# A helical minibinder against a Sphingomonas PNPLA domain-containing protein

The target is a PNPLA domain-containing protein from Sphingomonas, and the binder is a helical miniprotein of 88 residues. All structures and binding effects described here are computed, not measured.

Target sequence: MAGKAGASMGSWTDDHGARPRVALVLGGGNALGAYQAGVFEALQSAGIVPEWIAGTSIGAVNGALICGNAPEARLDRLRDFWRPAEGAISPTGPGETARRTASVAEAMLWGRGDVFAPRGPGTWPMGTQALYDSSPLGRGIARLVDIDRLNDGGMRYATVAVDLETGAERVFDTQRGRVGVDHVRASGALLPLFPPVTVDGRDLVDGGTASNLPVDLVLAEPGEGALLCIAVDLLPLEGGAARTLGDSLQRMQDLAFACQARRAITGWQRDYDLRARIPGETPRTVTLIHMAYGGEEREVSGKALDFSARSIGERWTRGARDMHHVIAQLDAGEIATGRSGLTVYRFQDGERREG

Starting binder: GEEELDRDLHRRFRRFLREIEEDPELDDDEINRRLFRFGFRAARRIRRAAEASGDEADAYRALPGRWQLVIGVLHLYHPDIDIRRLYR

Backbone model:
């Protein structure tokens, strides 16, 4: 009976036996997003159903695959998009790094079905805005996501993009308006890889330029009752030494995205603390679990383009394992969920971190 | 034309991926050497096809540039490989 561990009343219920409502926040990271599919698999297996998903970039795509499908189809739609490897385990051989590099090369040369493609003849010169065409992602979303269910199916969905000309964040939220394919695609339109997506006459780019892990959307919301916010970050704040130019480029990109989440969470913690000092105000009870994928030792610079079925399968498996570890700590009472205000727990690779 | 050439190159690259997966004794240096060699041979084949056609120069110029960009980026990640030796 594999599903019993997460479905029971563990110590994370309130004094009346009710579990907190759950929000899931999914950050950007391209091919690393298979980790989030694994996280969702573990949540579903444990009977934890988010009422709200907010996503940026690939997290917006994963969120749409979940919110835009019936509960019994969600994992199959995620598998249809990600195509993780099944069967034979690849050995840890002396050429593992190079095999991953070859997979990155395939993606760079020919794109990936349902995500992106090389631009057509005559459009490669440096006079264009972007290296690739993202219309395959639009078709993939349209094929795998029921847009009516995304908007009307009972699970709130929100995503973020940035206005290219003004730098303003643009939020698309099913409680405030209808969200379509191009809103989801716009969230992943990362210049200079992918061109802007025009929505309502505005050119929008990837939301990760402002809010790669969009916790603001959830933490700013008023409400009653306890909230458990699970935020799944794909880019580690901690990293190793940058020994080559390629390492340096990758590390600075990771930092540019990962530092945003730290600053946002610190700001909300201060906000909730200040609100608690205002007479007559009681800040909402929110527990934030900030999970980060730490990567594999053999992952290469360019890992965000490694869509090989094996790397996808490994990330998916890691996400499920890490989330099961977090759920076990919730069930054991090691993560407090009833404290007024914002309480933050950090995890990397399923292991709890200080701060 | 170009689309058929690109599909053929992709088919050959997938075969290359299977070959390196099926030989667990290959190390990083040998796989990278084969990868760069594939890339340079492909770029040359594309350039020859563009020259033979006599038109659509922009399309063929873009395709060789795409392959050269990818080779350069891969070299950025693997700076120890002496690509000059791949063509001797």
């Amino acid at each position: 009976m594999a599903g019993k561990a997460g479905a029971s009343m563990g110590s994370w219920t309130d004094d009346h036996g009710a579990r907190p409502r759950v929000a899931l926040v999914l950050g950007g990271g391209n091919a690393l997003g298979a980790y989030q599919a694994g996280v969702f698999e573990a949540l579903q297996s444990a009977g934890i159903v988010p009422e709200w998903i907010a996503g940026t970039s690939i997290g917006a795509v994963n969120g749409a695959l979940i919110c835009g499908n019936a509960p019994e189809a969600r994992l199959d739609r995620l598998r249809d998009f990600w195509r993780p490897a099944e069967g034979a385990i690849s050995p840890t051989g002396p050429g593992e790094t190079a095999r991953r590099t070859a997979s990155v090369a395939e993606a760079m040369l020919w794109g990936r079905g349902d995500v992106f493609a090389p631009r057509g003849p005559g459009t490669w010169p440096m006079g264009t805005q972007a290296l690739y065409d993202s219309s395959p992602l639009g078709r993939g979303i349209a094929r795998l996501v029921d847009i009516d269910r995304l908007n009307d199916g009972g699970m709130r969905y929100a995503t973020v993009a940035v206005d290219l000309e003004t730098g303003a964040e643009r939020v698309f939220d099913t409680q405030r308006g209808r969200v379509g394919v191009d809103h989801v695609r716009a969230s992943g339109a990362l210049l200079p890889l992918f061109p802007p997506v025009t929505v309502d006459g505005r050119d929008l780019v990837d939301g990760g330029t402002a809010s790669n892990l969009p916790v603001d959307l959830v933490l700013a919301e008023p409400g009653e009752g306890a909230l458990l916010c699970i935020a799944v970050d794909l880019l580690p704040l901690e990293g190793g030494a940058a020994r080559t130019l390629g390492d340096s480029l990758q590390r600075m990109q990771d930092l540019a995205f990962a530092c945003q989440a730290r600053r946002a969470i610190t700001g909300w913690q201060r906000d909730y603390d200040l609100r608690a000092r205002i007479p007559g105000e009681t800040p909402r009870t929110v527990t934030l679990i900030h999970m980060a994928y730490g990567g594999e030792e053999r992952e290469v610079s360019g890992k965000a383009l490694d869509f090989s079925a094996r790397s996808i399968g490994e990330r998916w498996t890691r996400g499920a394992r890490d989330m099961h570890h977090v759920i076990a700590q919730l069930d054991a009472g090691e993560i407090a969920t009833g404290r007024s205000g914002l309480t933050v727990y950090r995890f990397q690779d399923g292991e709890r971190r200080e701060g | 034309g170009e689309e058929e050439l690109d599909r053929d190159l992709h088919r050959r690259f997938r075969r290359f991926l299977r070959e390196i997966e099926e030989d667990p004794e290959l190390d990083d240096d040998e796989i990278n050497r084969r990868l760069f060699r594939f890339g340079f041979r492909a770029a040359r084949r594309i350039r020859r096809a563009a020259e033979a056609s006599g038109d659509e120069a922009d399309a063929y110029r873009a395709l060789p540039g795409r392959w050269q960009l990818v080779i350069g980026v891969l070299h950025l990640y693997h700076p120890d490989i002496d690509i000059r030796r791949l063509y001797r």

The starting design sits around the target helix that runs from Glu96 to Trp110. The binder's first helix faces the target's Ala102, Glu106 and Trp110, and its second covers Gly95 to Ala102. Its third helix lies against the target's Ala105, Met108 and Leu109, reaching the Trp124 loop at one end and Gly246, Ser301 and Gly302 at the other.

Each step applies several swaps to the binder, starting from the best design so far, and is compared with that design.

## 1. F16I, A62K and Y77D

With F16I, A62K and Y77D, the design is predicted to bind worse. The binder's Tyr77, late in the third helix, rests on the target's Gly246, Ser301 and Gly302 and hydrogen-bonds to the Gly302 backbone. Aspartate offers only a hydrogen bond to Ser301, so lost ring packing is a plausible cause. Positions 16 and 62 lose only marginal contacts. The starting design is retained.

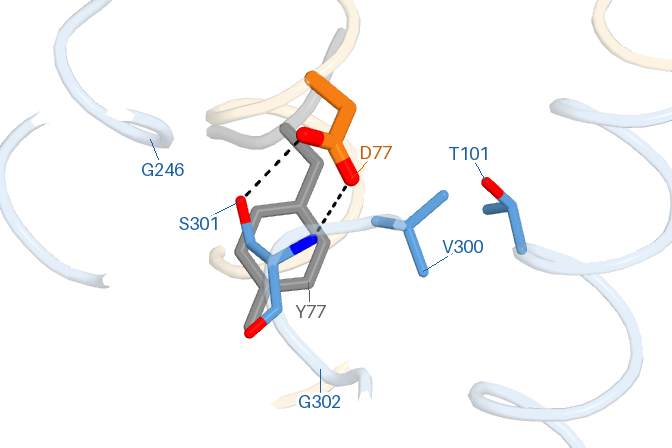
Y77D near the target's Gly246, Ser301 and Gly302, with the old side chain in gray, the new one in orange and target residues in blue. Each close-up shows one of several predicted models, with close polar atoms joined by dashes; the discussion ignores those that don't recur across predictions.

## 2. L9K and R66L

The pair L9K and R66L is computed to be strongly unfavorable. The binder's Leu9 only grazes the target's Trp110, but Arg66, in the third helix, hydrogen-bonds to the target's Leu109 backbone and lies against Pro118 and Trp124. A leucine side chain cannot make that bond. The variant has no reliable modelled placement, however, so its contacts cannot be compared. Neither swap is kept.

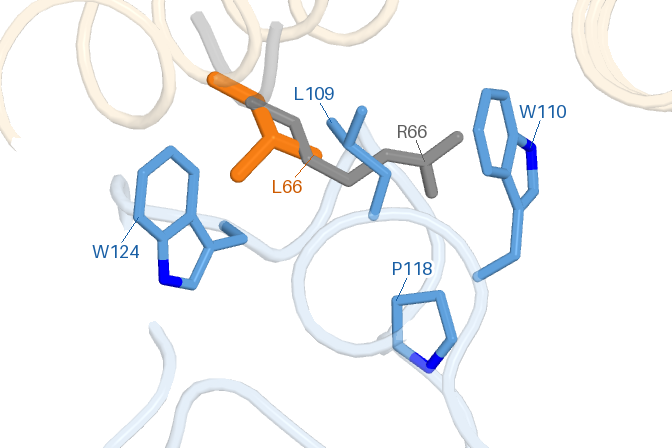
R66L beside the target's Leu109, Trp110, Pro118 and Trp124.

## 3. E21W, I31L and V70I

After E21W, I31L and V70I, predicted binding is greatly reduced. The binder's Glu21 is peripheral, whereas Ile31 fits against the target's Gly95, Ala98 and Arg99, and Val70 against Ala105, Met108 and Leu109. Even modest changes of shape might disturb such seats, but this variant also lacks a dependable pose, and the cause remains open. The starting design stays.

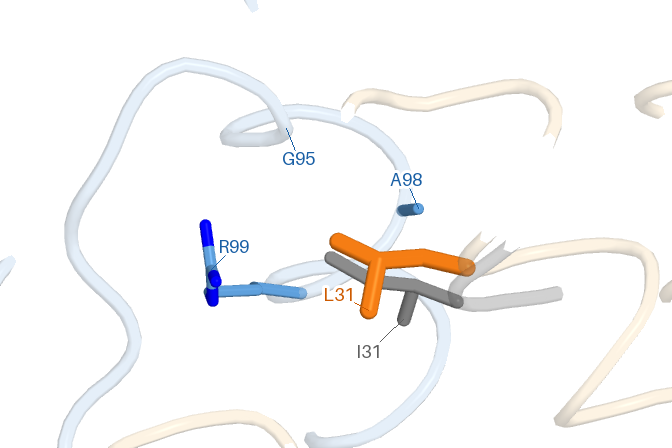
I31L with the target's Gly95, Ala98 and Arg99.

## 4. L17R, L69F and Y77W

With L17R, L69F and Y77W, the modelled interface improves. In the binder's first helix, Arg17 keeps leucine's contacts with the target's Ala102 and Glu106, adds Ser103, and forms a salt bridge with Glu106. In the third helix, Phe69 extends beyond the target's Trp124 to Met108 and Leu131. The binder's Trp77 gives up tyrosine's hydrogen bond but still covers the target's Gly246, Ser301 and Gly302, and now reaches Val104 and Met108.

Charge pairing and broader nonpolar coverage could both contribute. All three swaps enter the best design so far.

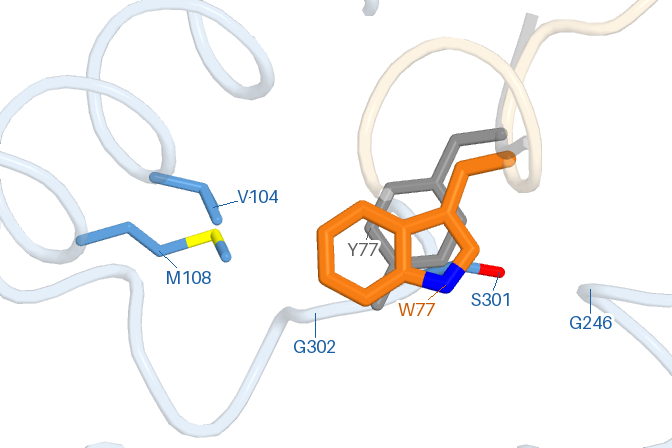
Y77W among the target's Val104, Met108, Gly246, Ser301 and Gly302.

## 5. L26W, L74Q and L76S

The combination of L26W, L74Q and L76S is predicted to be damaging. The binder's loop residue 26 keeps its main-chain hydrogen bond to the target's Gly95. In the third helix, Gln74 trades packing against the target's Ala105 for a hydrogen bond to the Thr101 backbone. Ser76 trades contact with the target's Leu245 for hydrogen bonds to Thr244 and Gly246. These bonds may not repay the lost hydrophobic contact, since polar groups must shed water to form them. The step 4 design stands.

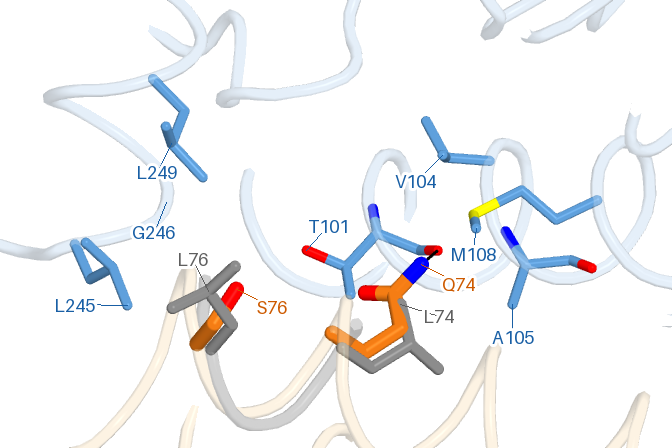
L76S and L74Q near the target's Thr101, Ala105, Leu245 and Gly246.

## 6. N32L and W67F

Together, N32L and W67F are computed to be favorable. In the binder's second helix, Asn32 only brushes the target's Ala98 and Thr101, while leucine settles against both. Their methyl groups plausibly suit a nonpolar neighbor better than an amide. In the third helix, Phe67 preserves tryptophan's contacts with the target's Leu109 and Trp110, although the binder's Phe69 loses Met108. Both swaps are carried forward, with their separate contributions unknown.

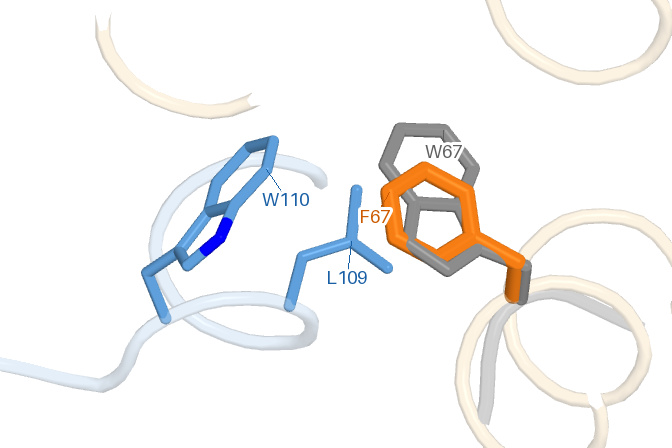
W67F next to the target's Leu109 and Trp110.

## 7. G65A, R66W and W77G

With G65A, R66W and W77G, the modelled interface deteriorates sharply. Glycine at binder position 77 removes the ring that spans the target's Val104, Met108 and neighboring loops. The binder's Trp66 touches the target's Leu109, Trp124 and Tyr132, but lacks arginine's backbone hydrogen bond and Pro118 contact. Ala65 makes no lasting contact. Either large change could be costly, and contacts also shift along the first helix. The step 6 design remains the best design so far.

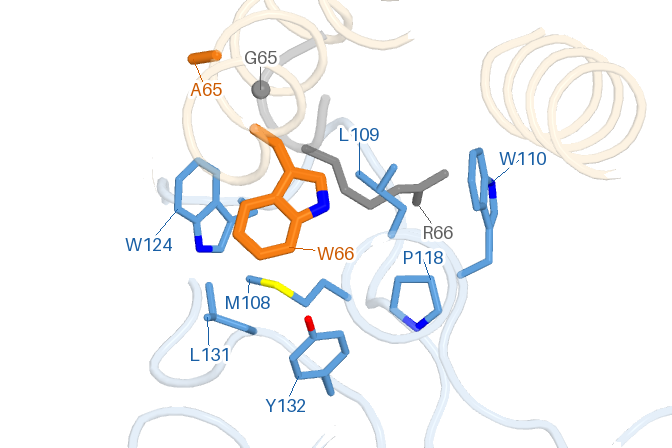
R66W and G65A near the target's Leu109, Pro118, Trp124 and Tyr132.

## 8. R66F and D80E

The design carrying R66F and D80E is predicted to bind worse. Like tryptophan, the binder's Phe66 meets the target's Leu109, Trp124 and Tyr132, while losing Pro118 and the hydrogen bond to Leu109. Binder loop position 80 has no stable target contact before or after, which makes losing arginine the likelier explanation. Both swaps are dropped.

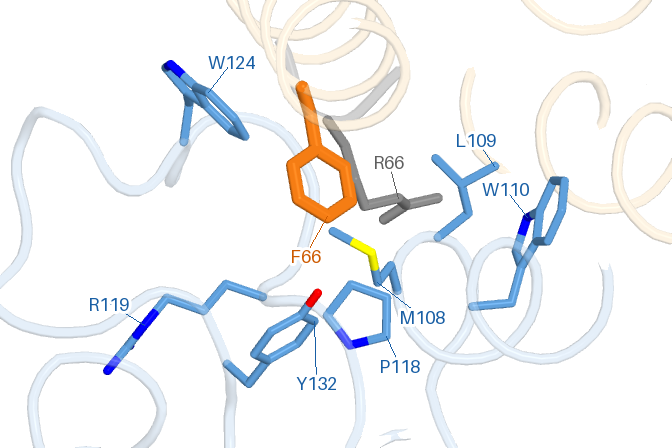
R66F among the target's Leu109, Pro118, Trp124 and Tyr132.

## 9. F13I and D28N

F13I with D28N is predicted to be very damaging. In the binder's first helix, Ile13 keeps phenylalanine's contacts with the target's Glu106 and Trp110 but misses Ala102. The binder's Asp28 hydrogen-bonds to the target's Thr97 and Ala98 backbone at the start of their helix, where negative charge is generally welcome. Asparagine keeps those bonds but loses the charge and its packing against Thr97, and the preceding binder loop loses contacts with the target's Pro94 and Gly95. A weakened helix cap may be partly responsible. Neither swap is adopted.

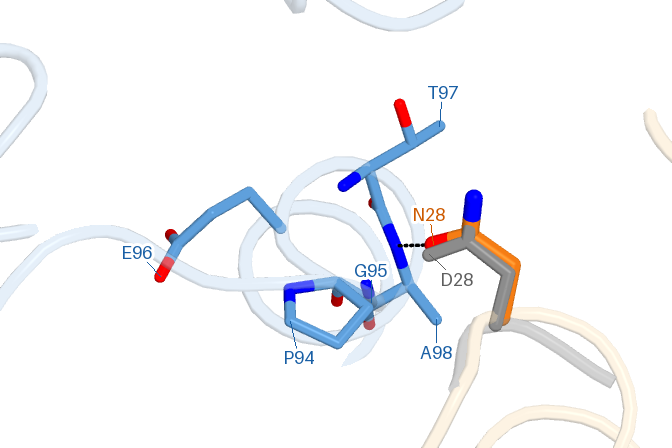
D28N beside the target's Pro94 to Ala98.

## 10. G65S and V73F

With G65S and V73F, predicted binding is reduced. The binder's Phe73 touches the target's Met108, as valine does, and Ser65 remains marginal, now near the target's Gly122. The binder's Phe69 loses the target's Leu131 while new contacts appear elsewhere. The added bulk may displace the third helix, but the contacts give no clear explanation. The best design so far is unchanged.

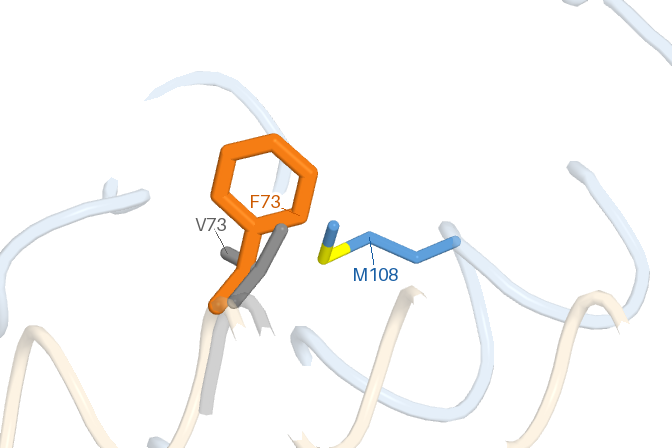
V73F with the target's Met108.

## 11. R61D and R66L

The pairing of R61D and R66L is computed to be unfavorable. Binder position 61 skims the target's Gly122 to Trp124 with either charge. The binder's Leu66 still touches the target's Leu109 and Pro118, but loses Trp124 and the backbone hydrogen bond. Leucine probably lacks the necessary reach and polar tip, though the charge reversal at 61 may also matter. The swaps are set aside.

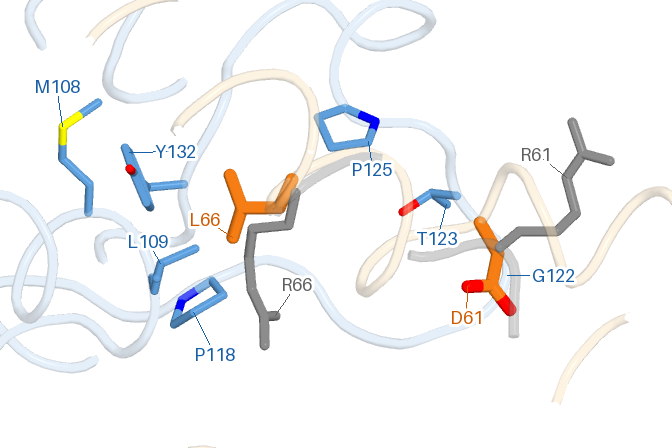
R66L and R61D near the target's Leu109, Pro118, Gly122 and Thr123.

## 12. D28S and F67A

When D28S and F67A are introduced, the modelled interface deteriorates. The binder's Ser28 hydrogen-bonds to the target's Pro94 backbone instead of capping Thr97 and Ala98. Its Ala67 hardly reaches the target's Leu109 and leaves Trp110 altogether. Either the missing cap or the missing ring could account for the result, and the step 6 design is kept.

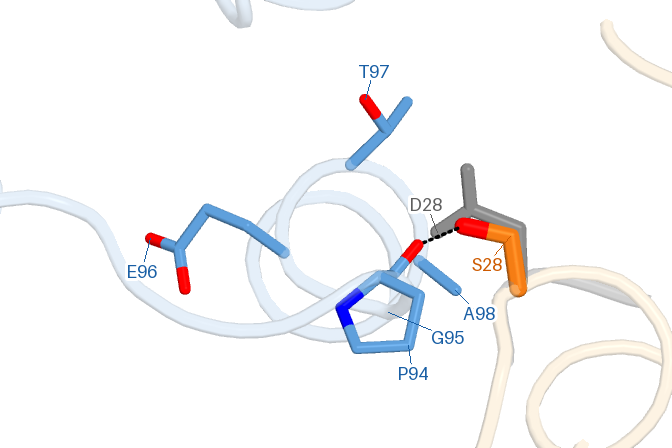
D28S beside the target's Pro94, Thr97 and Ala98.

## 13. D6Y, P24E and L32N

The design with D6Y, P24E and L32N is predicted to bind much worse. Restoring the binder's Asn32 keeps contact with the target's Ala98 but loses Thr101, consistent with a preference for leucine. The binder's Tyr6 hydrogen-bonds to the target's Trp110 through the backbone, replacing aspartate's bond, and loop position 24 remains peripheral. Farther away, the binder's Arg66 loses the target's Leu109 and its Leu74 loses Ala105, so the cost may be distributed. None of these swaps is kept.

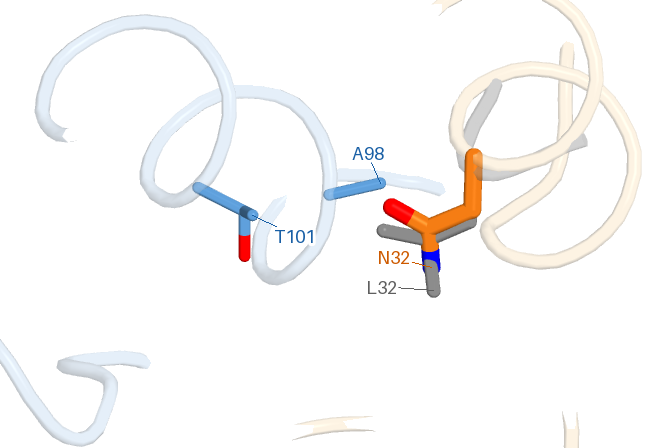
L32N with the target's Ala98 and Thr101.

## 14. F13A and L26Y

Predicted binding is reduced by F13A and L26Y. The binder's Ala13 retains only the target's Trp110, giving up Ala102 and Glu106. Its Tyr26 loses the main-chain hydrogen bond to the target's Gly95, and neighboring Asp27 loses Pro94. As in step 9, a smaller residue at 13 accompanies a loosened loop, so their effects cannot be separated. The best design so far holds.

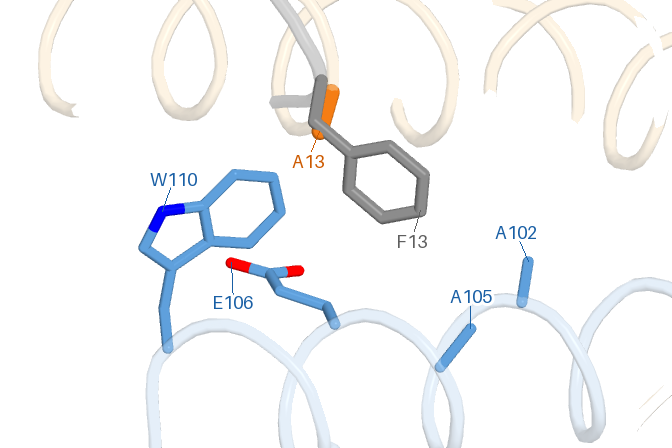
F13A near the target's Ala102, Ala105, Glu106 and Trp110.

## 15. P24E and R66Y

P24E combined with R66Y is computed to be highly unfavorable. The binder's Tyr66 keeps the target's Pro118 and hydrogen-bonds to the Arg119 and Leu131 backbones, but leaves Leu109 and Trp124. The binder's Phe69 also shifts from the target's Trp124 to Met126, suggesting that the new bonds do not compensate for disturbed packing. The binder's Glu24 remains peripheral, though losing proline could make its loop more flexible. Both swaps are discarded.

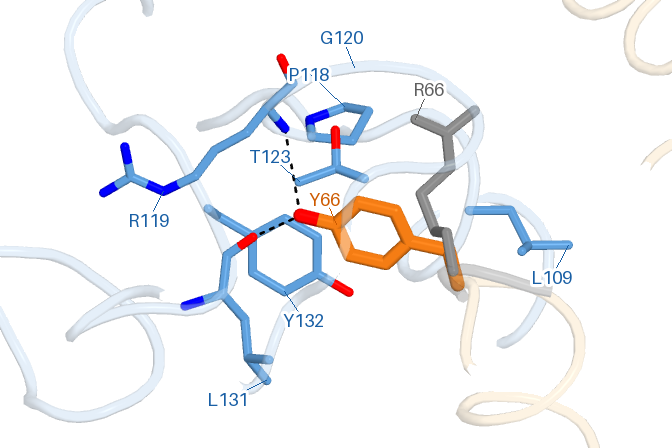
R66Y among the target's Leu109, Pro118, Arg119 and Leu131.

## What this target wants from a binder

The best design overall comes from step 6 and carries L17R, N32L, W67F, L69F and Y77W. It is predicted to bind far better than the start, with a confidently modelled interface.

Final binder: GEEELDRDLHRRFRRFRREIEEDPELDDDEILRRLFRFGFRAARRIRRAAEASGDEADAYRALPGRFQFVIGVLHLWHPDIDIRRLYR

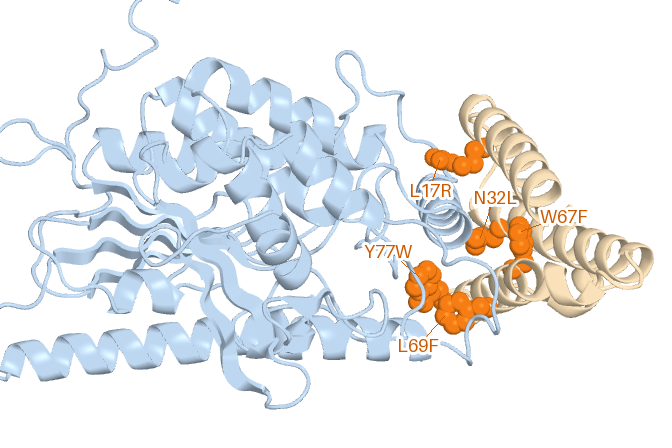
The whole final complex, with the target in pale blue, the binder in pale orange and side chains that differ from the start as orange spheres.

The predictions favor nonpolar coverage of the target helix and adjacent loops. On the binder, this means aromatic rings at 13, 67, 69 and 77, with tryptophan at 77 bridging the target's Val104 and Met108 to Gly246, Ser301 and Gly302. Aliphatic side chains at binder positions 31, 32, 70, 73, 74 and 76 complete the surface.

The predictions also favor precisely placed charges: the binder's Arg17 opposite the target's Glu106, Asp28 at the start of the target helix, and Arg66 at the Leu109 backbone. Every design that replaces Arg66 fares worse, although each includes other swaps, so all these preferences are inferences from combinations.

The changes to avoid, by these predictions, are stripping away the contact rings, replacing packed leucines with polar residues, neutralizing Asp28, and adding bulk that reaches no new target surface.